Designing a minibinder against a Lactobacillus M24 family metallopeptidase

Target sequence, possibly a single domain of the protein: MSFPLIVQAGESAARVSGLPSQKGVQAGDMVIFDLGIMKDGYASDVSRTVALGEISPAKWEIYETVWLAQETAARAARPGMTAGELDQVARGVIEEAGYGQYFTHRLGHGIGMQVHEPVNLEPGSKQKLEAGMCFSIEPGIYLPGVGGVRIEDCGWLGEDGFHPFTKTRKDLLLL

Starting binder, 65 residues: RLTISKAELAKLIVEYMGVLDDDDDLDNLKIEEVADPDDDDDSGTFDVKKDDGEVLVRVRMTIVR

A model of the two together, with the target as the first chain:
């Protein structure tokens, strides 16, 4: 038996003595989710963005741009590239769409138990990517007054390219 | 007007993204808001956990208007 919209007994007991928050997610909002998943003793991260109700052309454009940037970088990743070259693959997509100033962070970072020097996928890095490295690929556009998008996969770099651990859909969910 | 609570949205997203093992049924889990001093009206943090308190997923959301 499934209850996809069933509200649990609802506000926590800690809120019984005070007024609960009345602010919810409304039509027109974009929502960025960062999920930390505990599986087999390991934590992993994934980010996805959804929209409620109708979506404006501007929201569609930034979503599609981030999605394209993420997929393009994931497909391009190979051992022998520098971290800066991989960052530029995604950043270039976003810049060509006109949103470069709104991609305000590095493309990604190393994950896992490698301690020497975690890879940092950032502009200008000369660090070479090697097979066996694990890292995130997480481009984003944050456009005040319009919305924000981040799409993140974590994965490992094989000789044949980037292999995401996360298999979650990346197409826009409209709720 | 379409409006959904943060808690209901967190539940929907966990279900939609398929991040739970087949043996874990969302209907048998608790979704509880976690106090986080950085959260405001436009954000929220939720744990999805078993009855024994084991956290399977932590959901952070940021509403961007």
């Amino acid at each position: 038996m499934s209850f996809p919209l069933i509200v649990q007994a609802g506000e926590s007991a800690a809120r019984v003595s005070g007024l609960p928050s009345q602010k919810g997610v409304q039509a027109g909002d974009m929502v960025i989710f960062d999920l930390g998943i505990m599986k087999d003793g390991y934590a992993s991260d994934v980010s996805r963005t959804v929209a409620l109700g109708e979506i404006s052309p501007a929201k569609w454009e930034i979503y599609e741009t981030v999605w394209l940037a993420q997929e393009t970088a994931a497909r391009a990743a190979r051992p022998g590239m520098t971290a800066g070259e991989l960052d530029q693959v995604a950043r270039g997509v976003i810049e060509e769409a006109g949103y470069g100033q709104y991609f305000t962070h590095r493309l990604g970072h190393g994950i896992g138990m490698q301690v020497h020097e975690p890879v940092n996928l950032e502009p200008g890095s000369k660090q070479k990517l090697e097979a066996g490295m694990c890292f995130s690929i997480e481009p984003g556009i944050y456009l005040p007054g319009v919305g924000g998008v981040r799409i993140e996969d974590c994965g490992w770099l094989g000789e044949d390219g980037f292999h995401p651990f996360t298999k979650t859909r990346k197409d826009l969910l409209l709720l | 007007r379409l409006t959904i609570s943060k808690a209901e949205l967190a539940k929907l997203i966990v279900e939609y993204m398929g991040v739970l093992d087949d043996d874990d049924d969302l209907d048998n889990l608790k979704i509880e808001e976690v106090a986080d001093p950085d959260d405001d009206d436009d954000s929220g943090t939720f744990d999805v956990k078993k009855d024994d308190g084991e956290v399977l997923v932590r959901v952070r959301m940021t509403i961007v208007r």

The site centred on a target strand running from D29 to M38. The binder's third strand paired with it, through backbone hydrogen bonds from binder L56, R58, R60, T62 and V64 to target M38, G36, D34, I32 and M30, respectively. Near the binder's N terminus, the backbones of L2 and I4 bonded to target A27 and V25. The binder's first helix covered a largely hydrophobic surface extending from target V25, V31 and F33 towards R169 and L173. Every structure described here, and every gain, loss or lack of change, was computed rather than measured.

K6R, in the binder's first helix, was predicted to weaken binding. The lysine had only grazed target K23 and V25, and the arginine made similarly faint contact. Binder L12 picked up target L175 while binder I4 lost target L52, an exchange that did not clearly explain the result.

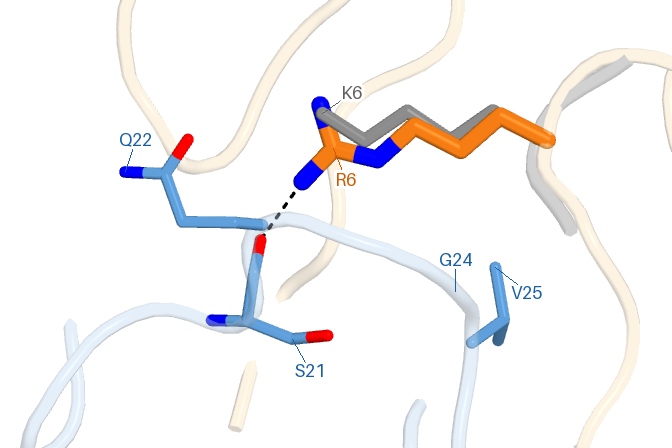
K6R near target S21, Q22, G24 and V25, with the old binder laid onto the new pose, the old side chain in gray, the new one in orange and target residues in blue. Only one of the repeated predictions is pictured each time, with dashes for its possible hydrogen bonds; the discussion ignores those that don't recur across predictions.

L9E, K11Q and E33Q together came out far behind the starting design in the prediction. Binder L9 had packed against target V25, V31 and F33, whereas the glutamate held no steady contact. The other two positions had hardly touched the target. The binder shifted and lost its N-terminal backbone bonds to target A27 and V25. Placing a charge against a hydrophobic patch was the likeliest cause, though it was not tested alone.

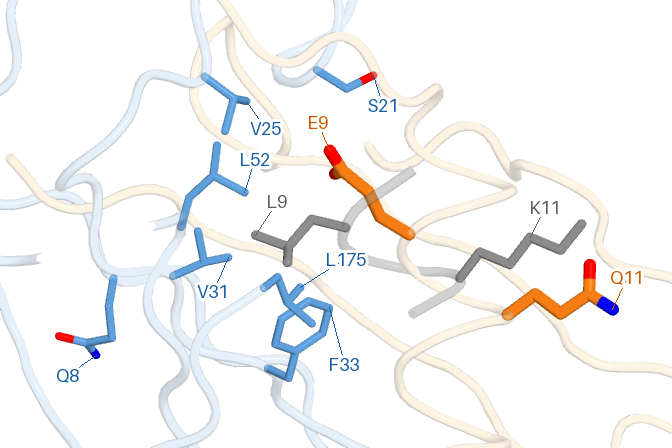
L9E and K11Q, with target residues including V25, V31, F33, L52 and L175.

L9M on its own was predicted to improve binding. The methionine kept target V25 and V31 and reached L175 in place of F33. Further along the helix, binder Y16 also gained target L175, and binder M17 moved from target V46 and R48 to F33 and R169. A longer, flexible, nonpolar side chain probably fitted this patch more comfortably than branched leucine. This variant became the best design so far.

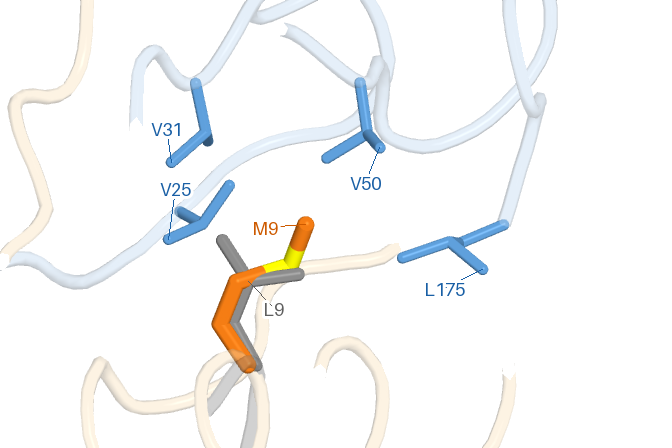
L9M beside target V25, V31, V50 and L175, with the old binder laid onto the new pose.

Adding V19F, R60K and R65Q was predicted to be harmful. In the loop after the helix, binder F19 kept target L35 but exchanged I37 for F33 and T168. Binder K60 preserved the backbone bond to target D34. At the C terminus, glutamine gave up the arginine's salt bridge to target D29 and its hydrogen bond to the target G24 backbone. The separate effects could not be told apart.

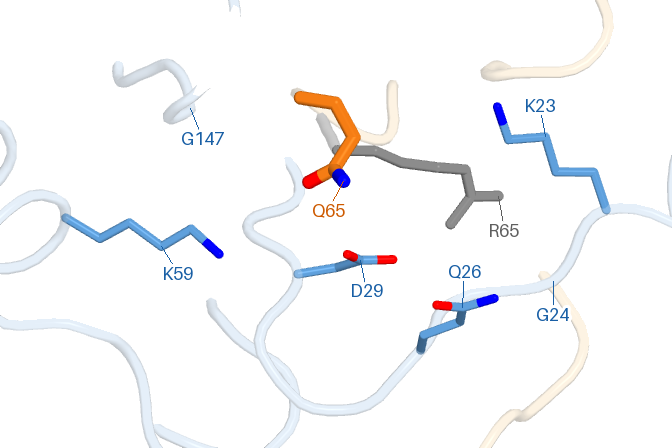
R65Q, with target residues including K23, G24, Q26, D29 and G147.

The variant with I4L, R58M and V64I was predicted to bind worse than the best design so far. All three positions kept their backbone bonds, binder L4 still lay against target L52, and binder I64 added packing on target M30. The helix rearranged some contacts, with binder Y16 losing target L175, but nothing pointed to a clear cause.

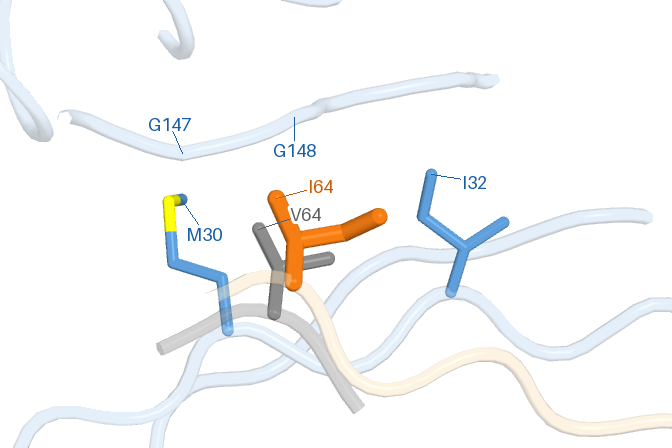
V64I beside target M30, I32, G147 and G148, with the old binder laid onto the new pose.

I4M, R58A and R60K came out ahead in the prediction. Binder M4, in the N-terminal loop, retained the bond to target V25 and the packing on L52, and also reached L175. Binder A58 and K60 kept their backbone bonds to target G36 and D34, so strand pairing did not need either arginine. The pose shifted, bringing binder M9 onto target F33 and returning binder M17 to target V46 and R48. The extra nonpolar reach of M4 may have helped, but the gain belonged to the set. All three substitutions were carried forward with L9M.

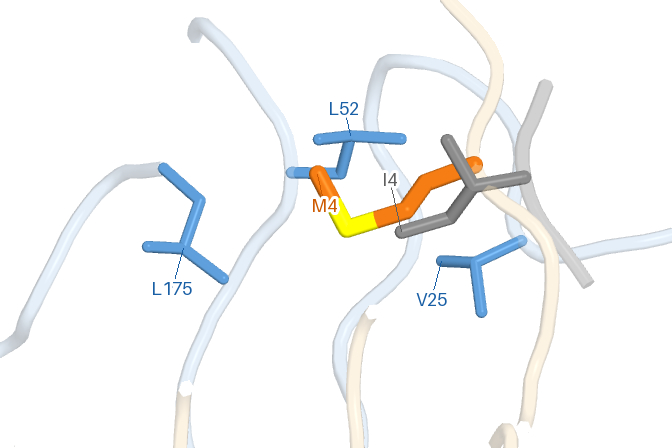
I4M beside target V25, L52 and L175.

D21Y, V55N and R65Y were predicted to impair binding severely. In a binder loop, D21 had formed a salt bridge with target K39, and the tyrosine replaced this with packing on target I37 and K39. Binder Y65 lost the salt bridge to target D29 and made a backbone bond to target G145 instead. Binder position 55 only brushed target M38 in either form. Losing both charge pairs at once may have contributed.

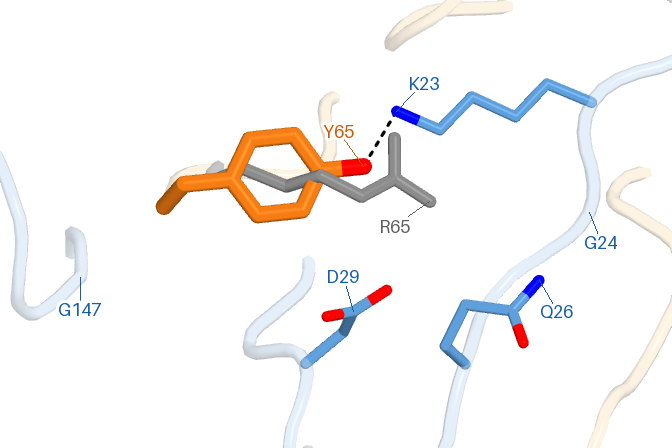
R65Y, with target K23, G24, Q26, D29 and G147.

With M9L, Y16V and T62E, the design was predicted to bind worse. Binder M9 had by then been touching target V25, V31, F33, L52 and L175, and leucine reached only V25 and V31. In the same helix, V16 kept target L173 but lost the tyrosine's hydrogen bond and packing with target R169. Binder E62 still paired with target I32. The result agreed with the earlier preference for methionine at position 9.

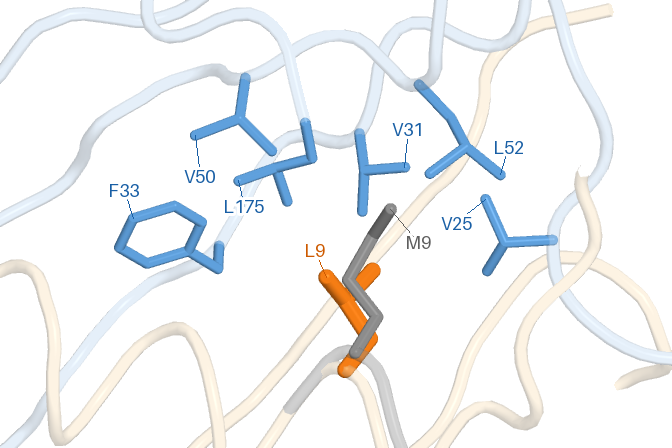
M9L among target V25, V31, F33, V50, L52 and L175.

K6R, I13A and A58F also came out behind in the prediction. Binder R6 now bonded to the backbone of target K23, and binder F58 added packing on target M38. In the helix, A13 stayed on target F33 but lost the isoleucine's contact with target V50. The added contacts brought no net benefit, and only K6R had been tested alone.

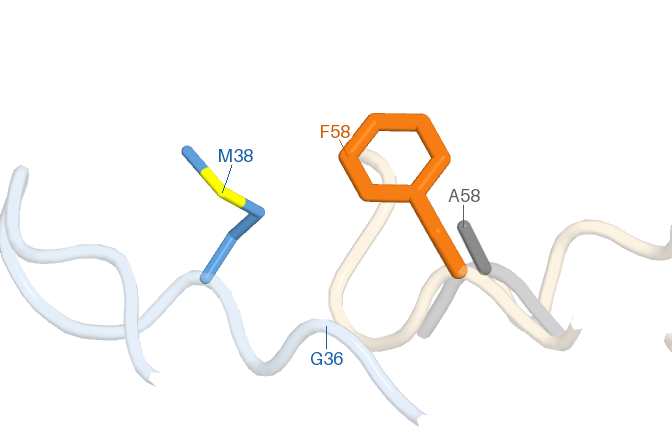
A58F beside target G36 and M38.

R1D, M61R and V64I were predicted to weaken binding greatly. Binder position 1 had no steady contact before or after. Binder R61, on the pairing strand, still lay against target V31 and F33, but put a charge where methionine had offered a nonpolar surface, which was probably costly. The pose moved, binder I64 lost its backbone bond to target M30 and its packing on I32, and binder L2 lost its bond to target A27.

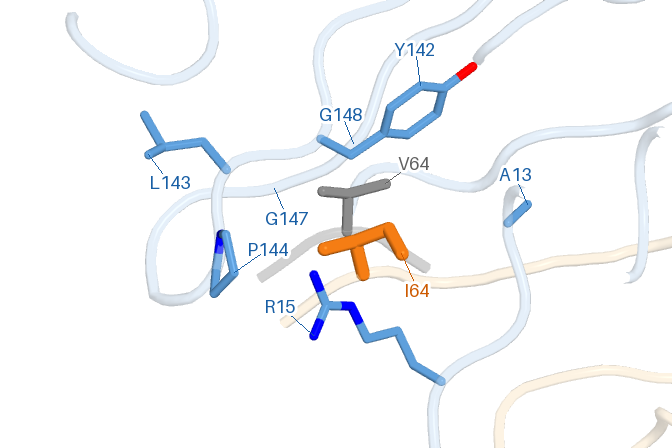
V64I, with target residues including Y142, L143, P144, G147 and G148.

The combination of S5W, K60I and V64L fell far behind in the prediction. Binder S5 had only skimmed target G24, while the bulky tryptophan packed on target V25, a contact that binder M9 lost as the pose shifted. Binder I60 kept its backbone bond. Binder L64 gained target Y142 but let go of I32 and the backbone of M30. The larger side chains may have unsettled this end of the interface.

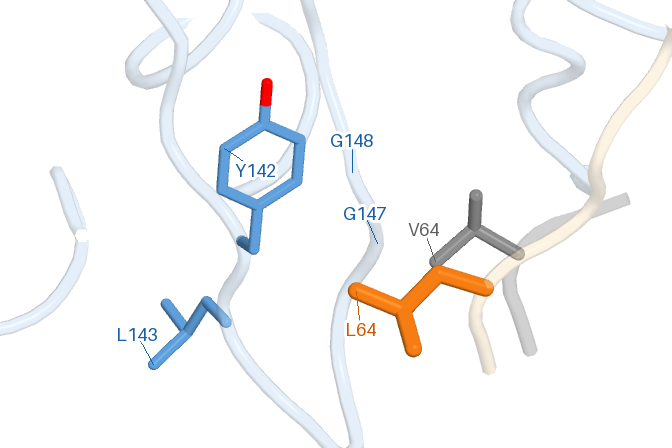
V64L near target Y142, L143, G147 and G148, with the old binder laid onto the new pose.

L56V was predicted to be harmless, though it offered no gain and was not kept. At this end of the binder's pairing strand, valine made the same backbone bond to target M38 as leucine, suggesting that a smaller nonpolar residue sufficed.

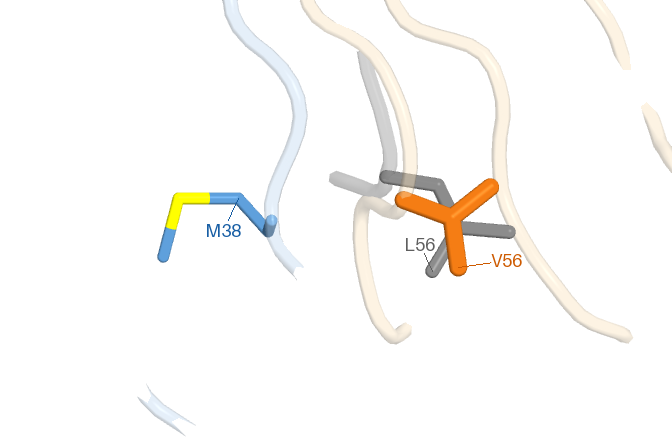
L56V beside target M38.

R65N left predicted binding about the same, and the arginine stayed. The asparagine lost the salt bridge to target D29 and the bond to target G24, while binder D42 gained a salt bridge to target K23. The terminal charge pair therefore seemed dispensable, and its loss alone was unlikely to explain the earlier results with R65Q and R65Y.

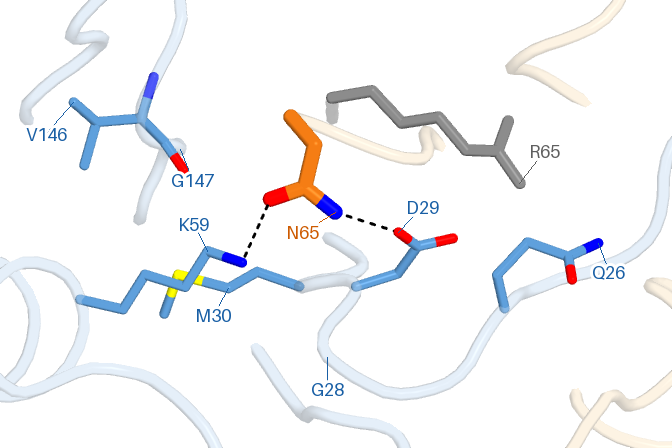
R65N, with target residues including Q26, D29, M30, V146 and G147.

D38Y made no appreciable difference to the prediction and was not retained. Neither side chain at this binder loop position had steady contact with the target.

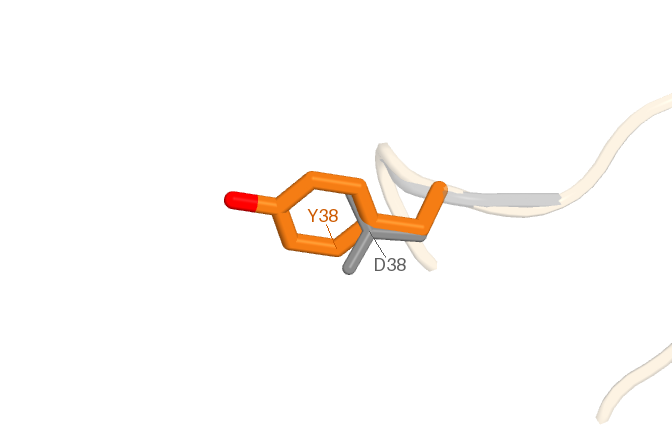
D38Y, with the old binder laid onto the new pose and no target residue close enough to be drawn.

S5T, M17N and V55N were predicted to be very harmful. Binder M17, at the end of the helix, had packed on target L35, V46, R48 and T168. The shorter, polar asparagine touched only target F33 and T168, and binder M9 and V19 lost packing too. Positions 5 and 55 had scarcely met the target, so the loss of nonpolar bulk at 17 was a plausible cause. However, V55N had now appeared in two variants with large predicted losses and could not be ruled out.

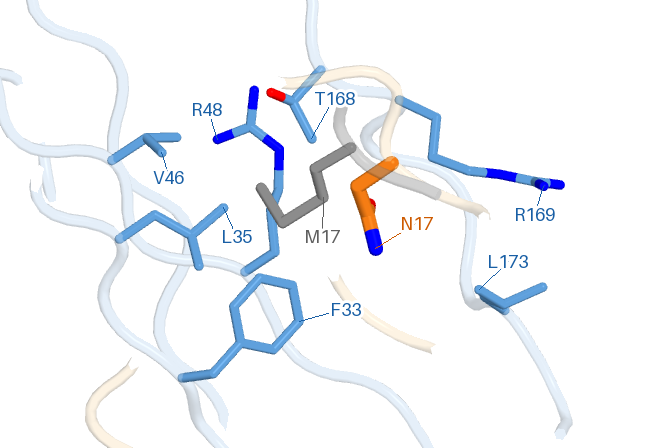
M17N among target F33, L35, V46, R48, T168, R169 and L173.

L56N alone was predicted to impair binding. The backbone bond to target M38 survived, but the pose shifted and binder V19 lost target L35. Since valine had been tolerated here, the asparagine's polarity or its weaker preference for strands was a likelier problem than its size.

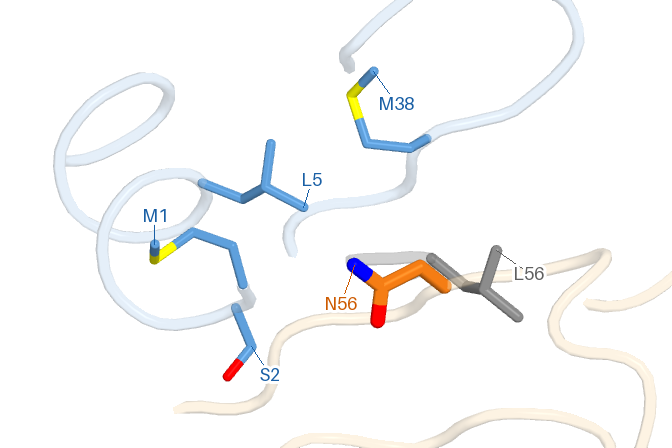
L56N, with target M1, S2, L5 and M38.

M9F, D41S and L56M together were predicted to bind worse. Binder F9 kept all the methionine's partners and added target V50, but the pose changed and binder M17 lost target L35, V46 and its hydrogen bond to T168. Binder loop position 41 remained peripheral, and M56 still paired with target M38. The rigid ring may have gained local contact at the expense of the helix's other end.

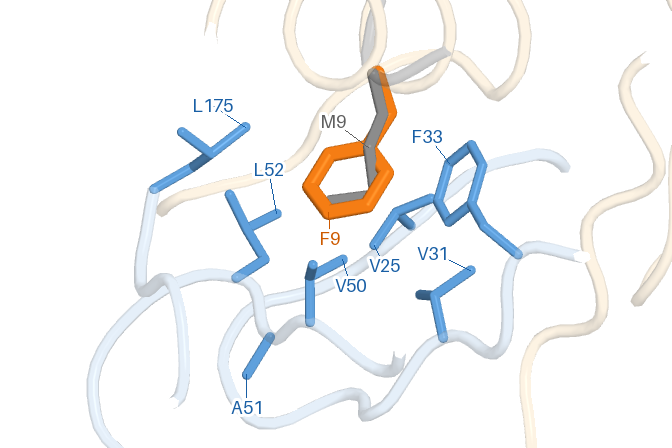
M9F among target V25, V31, F33, V50, A51, L52 and L175, with the old binder laid onto the new pose.

V64A was predicted to be roughly neutral, and valine was kept. The alanine lost packing on target I32 but held the backbone bond to M30 and stayed against G147 and G148. That side-chain contact with I32 apparently mattered little.

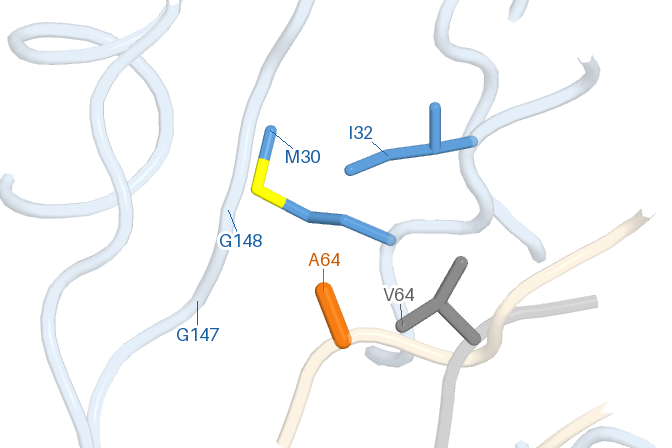
V64A beside target M30, I32, G147 and G148.

I13A, Y16R and M17L, all in the first helix, were predicted to strengthen binding. Binder A13 kept target F33 and gave up V50, which binder M9 and L17 both took up. Binder R16 stayed on target L173 but lost the tyrosine's contacts with R169. Binder L17 left target L35, V46 and T168, packed on R48, V50, R169 and L173, and made a backbone bond to R169. Binder L12 also gained target L175. Because I13A had earlier belonged to a variant that came out behind, the benefit probably depended on its companions, perhaps through the helix repacking as a whole. All three were kept.

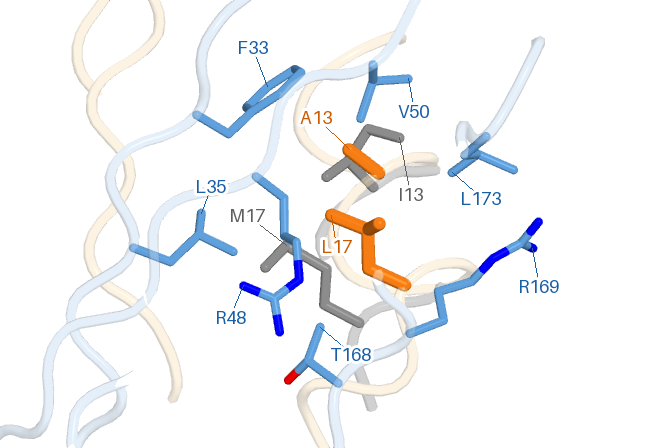
M17L and I13A, with target F33, L35, R48, V50, T168, R169 and L173.

That variant was the best overall, carrying I4M, L9M, I13A, Y16R, M17L, R58A and R60K. It was predicted to bind far better than the starting design, and its interface was modelled with confidence.

Final binder: RLTMSKAEMAKLAVERLGVLDDDDDLDNLKIEEVADPDDDDDSGTFDVKKDDGEVLVAVKMTIVR

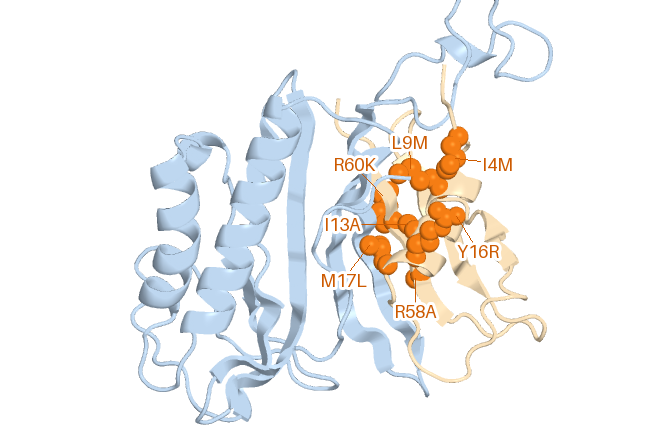
The whole final complex, with the target in pale blue, the binder in pale orange and side chains that differ from the start as orange spheres.

Overall, the predictions favored a binder that paired its backbone with the target strand from M30 to M38, anchored its N-terminal residues 2 and 4 on target A27 and V25, and covered the adjoining hydrophobic surface with nonpolar side chains. Methionine at binder position 9, facing target V25, V31, F33 and L175, was the only substitution predicted to help on its own. Methionine at 4 and leucine at 17, the latter alongside A13 and R16, were favored as parts of combinations. On the pairing strand, the predictions favored leucine or valine at 56 and keeping the nonpolar M61 against target V31 and F33, while alanine served at 58 and 64. Binder positions 38 and 65 each tolerated a change. The predictions argued against asparagine at 56 and, less directly because other substitutions came with them, against a charge at 9 or 61, a short polar residue at 17, and added bulk at 5, 9 or 64. Extra local contacts were no guarantee of better predicted binding, especially when strand pairing or helix packing was lost elsewhere.